# Shaping a helical minibinder against a GIY-YIG domain

A tryptophan sits in a loop near the start of our target, a GIY-YIG domain-containing protein. Around it lies a site built from loops, strands and helices, which a helical minibinder of 92 residues approaches mainly with its second and third helices. All structures here are models, and every effect on binding is a computed estimate, untested by experiment.

Target sequence: MSSILRAKSRSSLYKNWKWYVYIIECLDGTYYTGVTWKPHARFDQHSSGLGSRYTSKHGVRKLVYVEEHDDLETARRREKQIKDWNRRKKQNLISREWSGQW

Starting binder: SPLENIERRIEGVNARQMEQASTEFRAAVRQLARSGVEITETLAQALNSVSHAIADAYETAEGITSTPEERARALERVRRALRRAERLVRAQ

The two are predicted to dock like this:
């Protein structure tokens, strides 16, 4: 009884916020990869020129990819992995999302 | 306490320190759950406030225009949230 209540109370009351790895297509066709907990607000920040030096310099076209993670540590590892990819591999990831859905 | 340790370790607002704080906080919450601490609605709200403050501080560190003053305010919000959560845990 006590253990069941503690488990239920913990999971129903405490929210473990999700983190998102995202890719922005810039005006010059290059890609920016980042991590955020609020994709809409972060994209607005980039669109206003306040997101990063890279997107400020290259311009923001659109948000082309988002994937969800359970924690910041995992999201940052994935971000670094994607950043290490060449353009074609990034495009393959983005195209997979296009052929499925958002 | 694990929450006090997190507060003491944070020296500033940057991506590395906020990631470490987030990781340590998640571990502290798991430890609370394993130790049998009752997570009341009030404690849950305090824990959510810590998560929110850390996430906001991470975004502050990543923003192109963050100033030392904005980072200092974000740090104080994280510390205040951690202190509140610790007080609630001790009241158990």
């Amino acid at each position: 009884m006590s253990s069941i209540l503690r488990a239920k109370s913990r999971s129903s009351l405490y929210k473990n916020w999700k983190w998102y790895v995202y890719i922005i297509e810039c005006l010059d066709g290059t890609y920016y990869t980042g991590v955020t907990w609020k994709p809409h607000a972060r994209f607005d920040q980039h669109s206003s020129g306040l997101g990063s030096r890279y997107t400020s310099k290259h311009g923001v076209r659109k948000l082309v990819y988002v994937e969800e993670h359970d924690d910041l540590e995992t999201a940052r590892r994935r971000e670094k992995q994607i950043k290490d990819w060449n353009r074609r591999k990034k495009q393959n990831l983005i195209s997979r999302e296009w052929s499925g859905q958002w | 306490s694990p929450l006090e340790n997190i507060e003491r370790r944070i020296e500033g607002v940057n991506a590395r320190q906020m990631e470490q704080a987030s990781t340590e906080f998640r571990a502290a919450v798991r430890q609370l759950a394993r130790s049998g601490v009752e997570i009341t609605e009030t404690l849950a709200q305090a824990l959510n406030s810590v998560s929110h403050a850390i996430a906001d501080a991470y975004e502050t560190a990543e923003g192109i225009t963050s100033t030392p003053e904005e980072r200092a305010r974000a740090l104080e919000r994280v510390r205040r949230a951690l202190r509140r959560a610790e007080r609630l845990v001790r009241a158990q």

Each design alters the incumbent, the best binder so far. Changes always refer to binder residues.

## 1. F25L and I64Y

What is your verdict on F25L with I64Y: tighter, looser or the same? Much tighter, by prediction, so this becomes the incumbent.

On helix 2, F25 rests against the target's Y14, whereas the smaller leucine meets its W17. Binder R26 now touches both rings. In the loop after helix 3, tyrosine keeps the isoleucine's contacts with target L50, S52 and R53, and may cover them better with its broad ring. The changes arrive together, so neither can claim the gain alone.

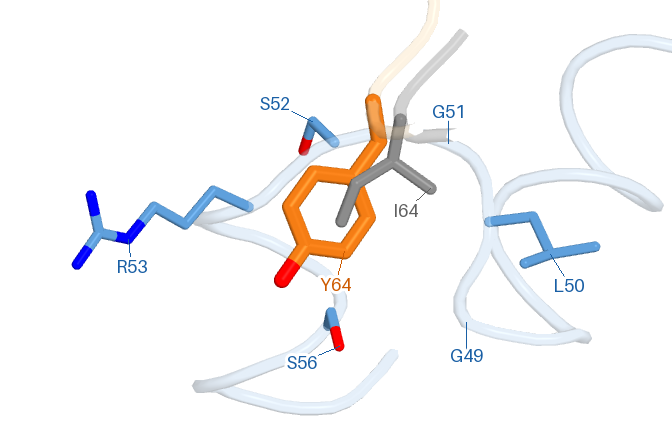
I64Y beside target L50, S52 and R53, with the old side chain gray, the new one orange and the target's residues blue. In every panel, a dashed line is a polar contact in that particular model; the description keeps to bonds found in a majority of the models.

## 2. E19D

Would you estimate that E19D strengthens, weakens or preserves binding? It weakens it greatly, by this estimate.

E19, on helix 2, lies against target L72, E73 and R76 and forms a salt bridge with the arginine. Aspartate keeps the charge but is one carbon shorter, and the model no longer places the binder reliably. Reach probably matters here.

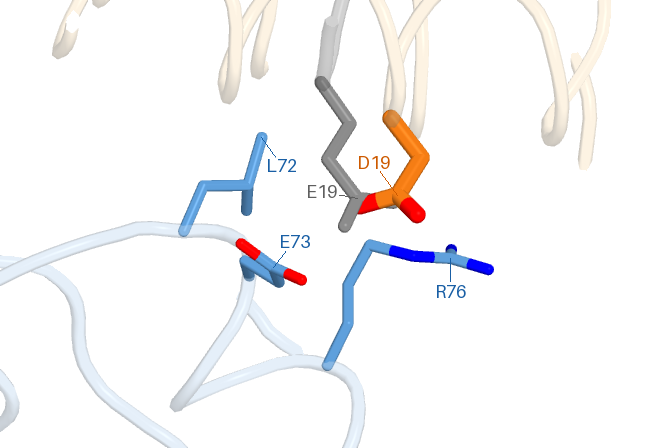
E19D with target L72, E73 and R76.

## 3. A55Q

Is it fair to say that A55Q outperforms the incumbent? Yes, it is predicted to bind better, and it is carried forward.

A55, on helix 3, touches target W19 and W37. Glutamine keeps that packing and extends hydrogen bonds to the backbone of target N16 and K18. An amide suits exposed loop backbone, which plausibly explains the gain. Binder E41 and N48 also acquire hydrogen bonds to target S12, while V29 loses some packing.

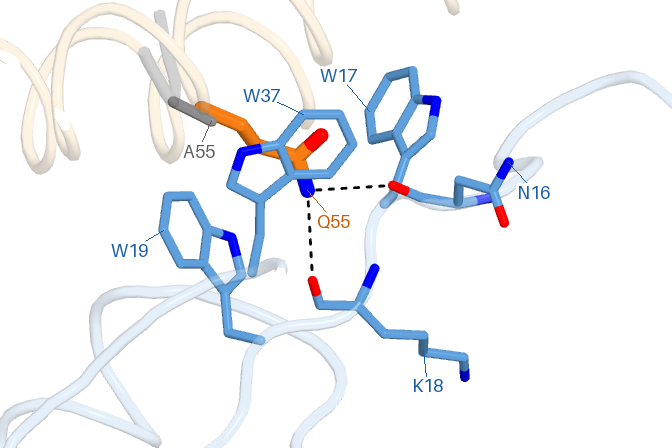
A55Q among target N16, K18, W19 and W37.

## 4. E62R

Does E62R reduce affinity for the target? Yes, predicted affinity falls, and the incumbent stands.

E62, late in helix 3, hydrogen-bonds through its backbone to target R42. Arginine instead forms a salt bridge with target E79, but brings its positive charge near R76 and K83. Repulsion may outweigh the new pairing, and binder Y58 also loses touch with target V35.

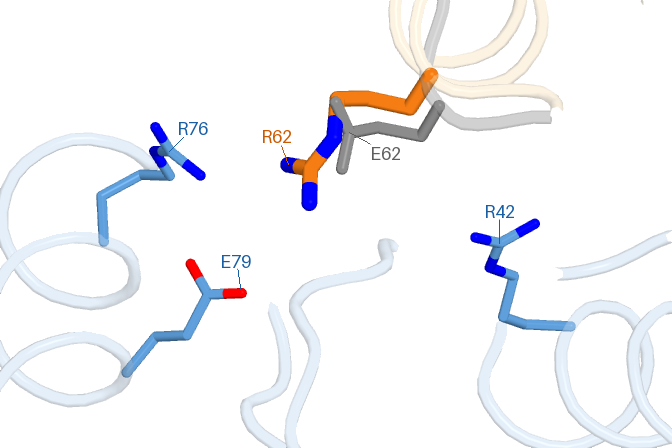
E62R near target R42, R76 and E79.

## 5. M18L and R84E

Tighter, looser or unchanged: how do you judge M18L with R84E? Tighter in the model, and both changes join the incumbent.

Position 18, on helix 2, only grazes target L72 as either methionine or leucine. Position 84, on helix 4, has no lasting contact with the target before or after. The contacts do not explain this gain.

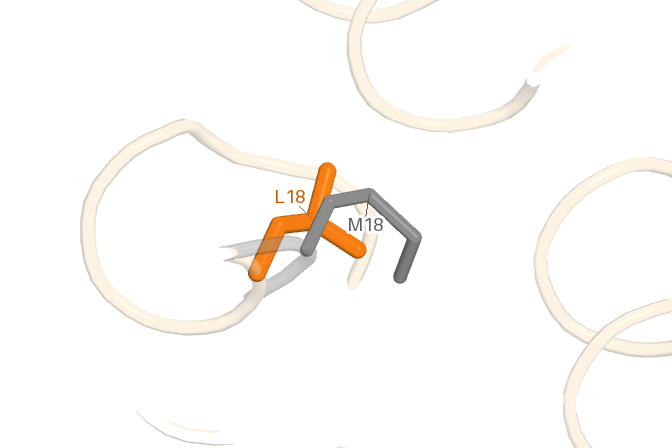
M18L, with no target residue near enough to draw.

## 6. N48K

What is your best estimate for N48K: stronger binding, weaker or preserved? Far weaker, by this estimate.

From helix 3, N48 hydrogen-bonds to the backbone of target S12, Y14 and K15, and to W17, while leaning on L13. With lysine, no dependable pose emerges. A short amide can both donate and accept hydrogen bonds, whereas lysine only donates and is probably too long for this loop.

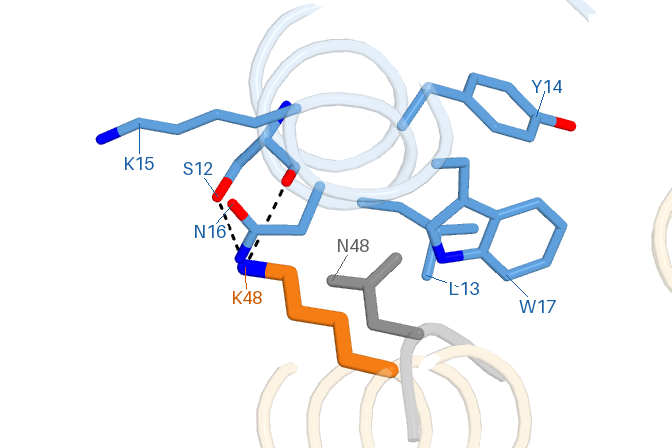
N48K against the target loop from S12 to W17.

## 7. E19D and L47Y

Can we say that E19D with L47Y beats the incumbent? No, it is predicted to fall far short.

D19 keeps none of the glutamate's steady contacts, including the salt bridge to target R76. On helix 3, L47 packs against target L13, but tyrosine finds no lasting partner. E19D alone already fares badly, so we learn only that tyrosine does not rescue it.

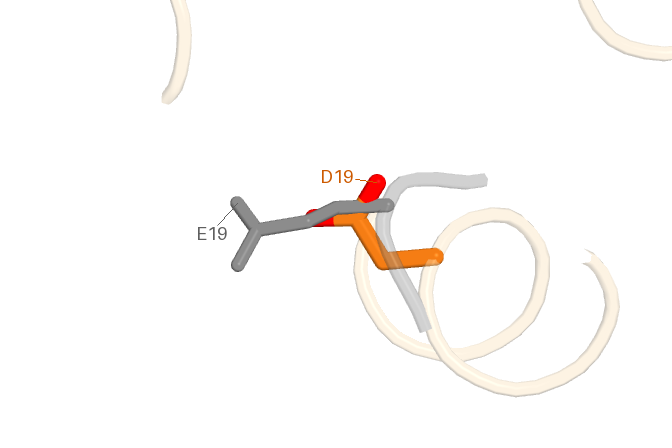
E19D, with the old binder laid onto the new pose and no target residue near enough to draw.

## 8. E19K and E59I

Does pairing E19K with E59I lower affinity? Yes, computed affinity drops sharply.

Lysine puts a positive charge where E19 pairs with target R76. On helix 3, E59 hydrogen-bonds to target T36 and the backbone of W37, and forms a salt bridge with R42, none of which an isoleucine side chain can do. The model finds no convincing pose, and either change could be responsible.

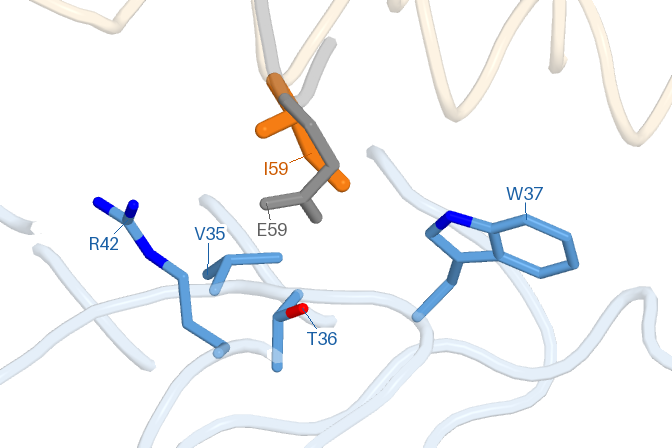
E59I near target T36, W37 and R42, with the variant laid onto the earlier design's pose.

## 9. E19V and R26I

Your verdict on E19V with R26I: tighter, looser or the same? Much looser, the prediction says.

V19 still touches target L72, E73 and R76, but has no charge for the salt bridge. Farther along helix 2, I26 keeps the arginine's contact with target W17 and loses its hydrogen bond to the backbone of D70. Binder E41 and N48 also let go of target S12. New packing from binder V29 and L47 apparently cannot repay these polar losses, though we cannot divide the cost between the changes.

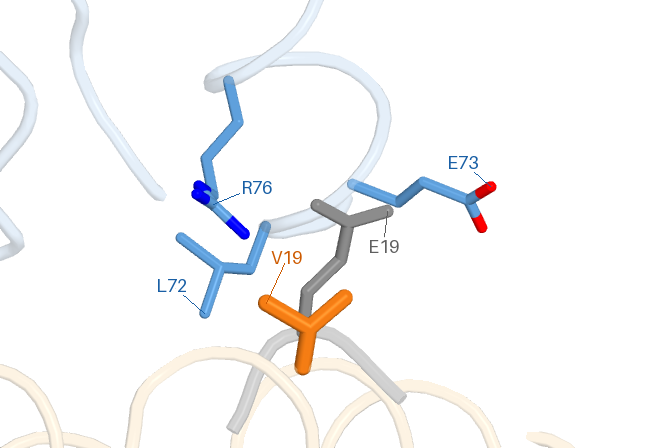
E19V with target L72, E73 and R76.

## 10. Y58F

Would you expect Y58F to strengthen, weaken or preserve binding? The estimate is that it weakens it.

Y58, on helix 3, nestles among target W19, V35, L72 and R76. Phenylalanine keeps all these neighbours, and binder E62 even gains a salt bridge to R76, although E19 slips away from target E73. The missing hydroxyl may matter, since it bonds to R76 in the starting model, but the incumbent's contacts offer no clear explanation.

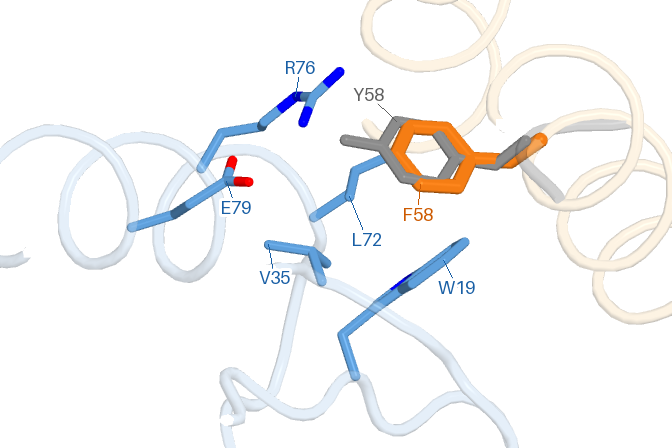
Y58F among target W19, V35, L72 and R76.

## 11. R26M

Is it fair to say that R26M binds better than the incumbent? No, it is predicted to underperform.

Methionine preserves the packing on target W17 and adds Y14, but gives up the arginine's hydrogen bond to the backbone of D70. Isoleucine loses that same bond, which suggests that this position benefits from a polar tip on a long stem.

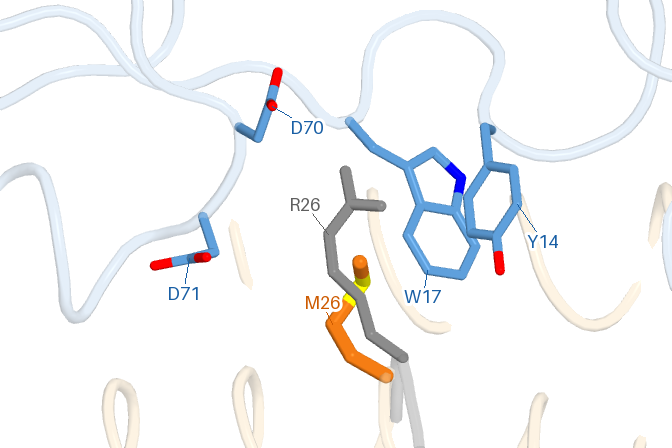
R26M with target Y14, W17 and D70.

## 12. Y58E

Does Y58E cost the binder affinity? Yes, a great deal in the model.

Glutamate might pair with target R76, but it removes the ring that lies among W19, V35 and L72, and the binder's placement becomes uncertain. A charge probably suits this largely hydrophobic hollow poorly. The milder loss with phenylalanine points to the ring's importance.

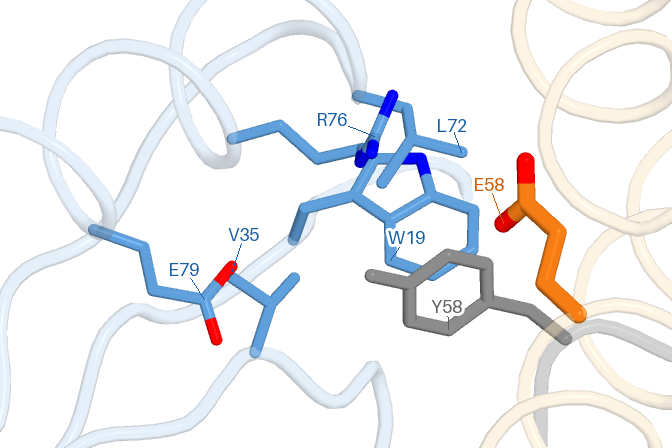
Y58E among target W19, V35, L72 and R76, with the variant laid onto the earlier design's pose.

## 13. E41T

How would you call E41T: tighter, looser or level? Predicted binding is far looser.

E41, early in helix 3, hydrogen-bonds to target S12, while the shorter threonine makes no sustained contact. Binder N48 also loses its bonds to the backbone of target S12, Y14 and K15, despite added packing from binder R26 and V29. E41 may therefore hold the target loop where N48 can grip it.

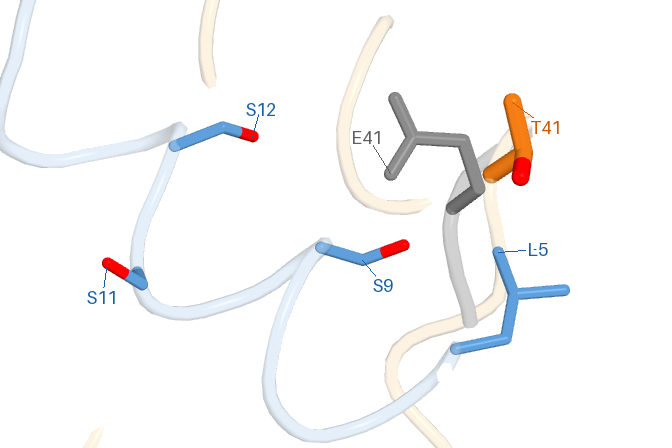
E41T near target S11 and S12.

## 14. S22M and Y58T

What do you estimate for S22M with Y58T: binding strengthened, weakened or preserved? Greatly weakened, by this estimate.

The small S22, on helix 2, sits against target L72, where methionine may crowd it. Threonine at 58 removes the ring from the neighbouring hollow. No trustworthy pose results. That fits the other loss of this ring, but the methionine's share remains unknown.

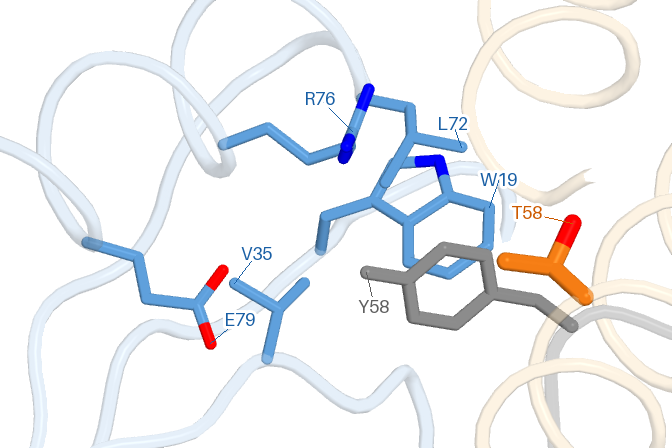
Y58T among target W19, V35, L72 and R76, with the variant laid onto the earlier design's pose.

## 15. A15I and Y64H

Would you say that A15I with Y64H outperforms the incumbent? It does not, and the predicted shortfall is large.

A15, on helix 2, just brushes target R76, and isoleucine adds branched bulk there. Y64 covers target L50, S52, R53 and S56, where histidine offers a smaller, more polar ring. The model cannot settle the complex, so crowding and lost packing both remain possible causes.

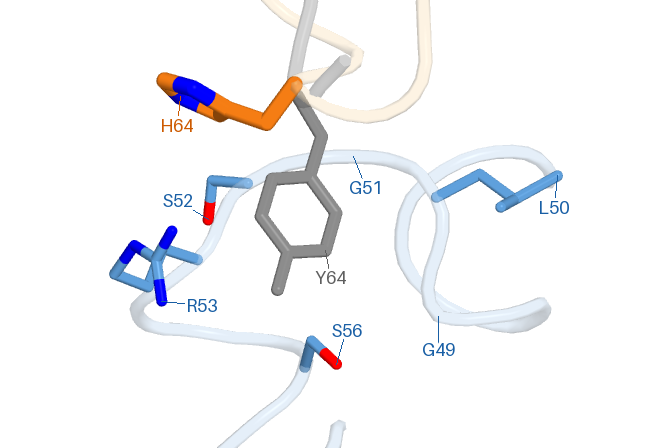
Y64H beside target L50, S52, R53 and S56, with the variant laid onto the earlier design's pose.

## 16. L25F and N48I

Does L25F with N48I reduce affinity? Yes, modelled affinity falls steeply.

Phenylalanine restores the starting residue where L25 meets target W17. Isoleucine removes the amide with which N48 bonds to the target loop, and the binder has no reliable pose. Given the result with lysine, losing N48 is a likely cause, though the phenylalanine may contribute.

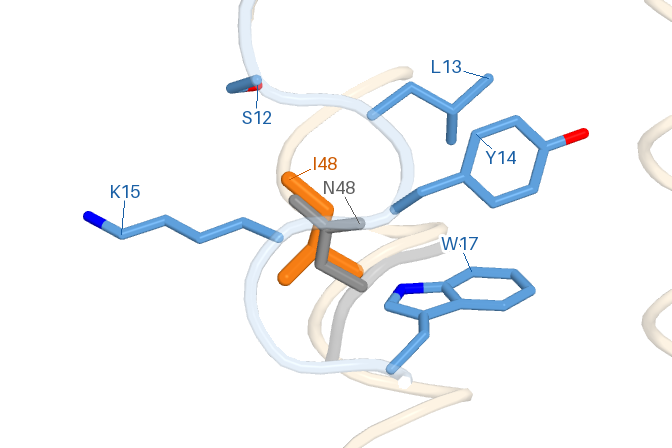
N48I against target S12, L13, Y14, K15 and W17, with the variant laid onto the earlier design's pose.

## What the target wants

The best binder is design 5, which carries M18L, F25L, A55Q, I64Y and R84E. It is predicted to bind far better than the start, with a confidently modelled interface.

Final binder: SPLENIERRIEGVNARQLEQASTELRAAVRQLARSGVEITETLAQALNSVSHAIQDAYETAEGYTSTPEERARALERVRRALREAERLVRAQ

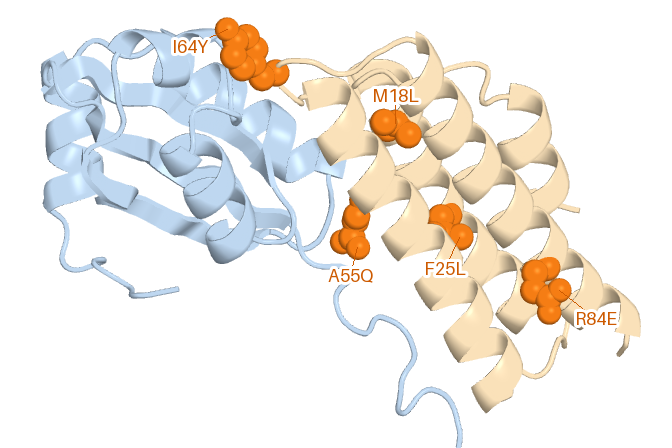
The final complex, with the target pale blue, the binder pale orange and the side chains that differ from the start as orange spheres.

The predictions favor polar side chains of suitable length along the target loop from S12 to K18: glutamate at binder position 41, asparagine at 48 and glutamine at 55. They also favor glutamate at 19 to reach target R76, arginine at 26 to bond to the backbone of D70, and tyrosine at 58 among W19, V35 and L72.

The best model also has L25 on target W17, Y64 over L50 to S56, and E59 paired with R42, although these positions are only ever changed alongside others. The same caution applies to L18 and E84, whose joint benefit is unexplained.

The predictions argue against shortening the glutamates at 19 or 41, replacing the amide at 48, removing the ring or even the hydroxyl at 58, and placing arginine at 62 near the target's R76 and K83. Where a design trades hydrogen bonds for extra hydrophobic packing, this target is predicted to bind it less well.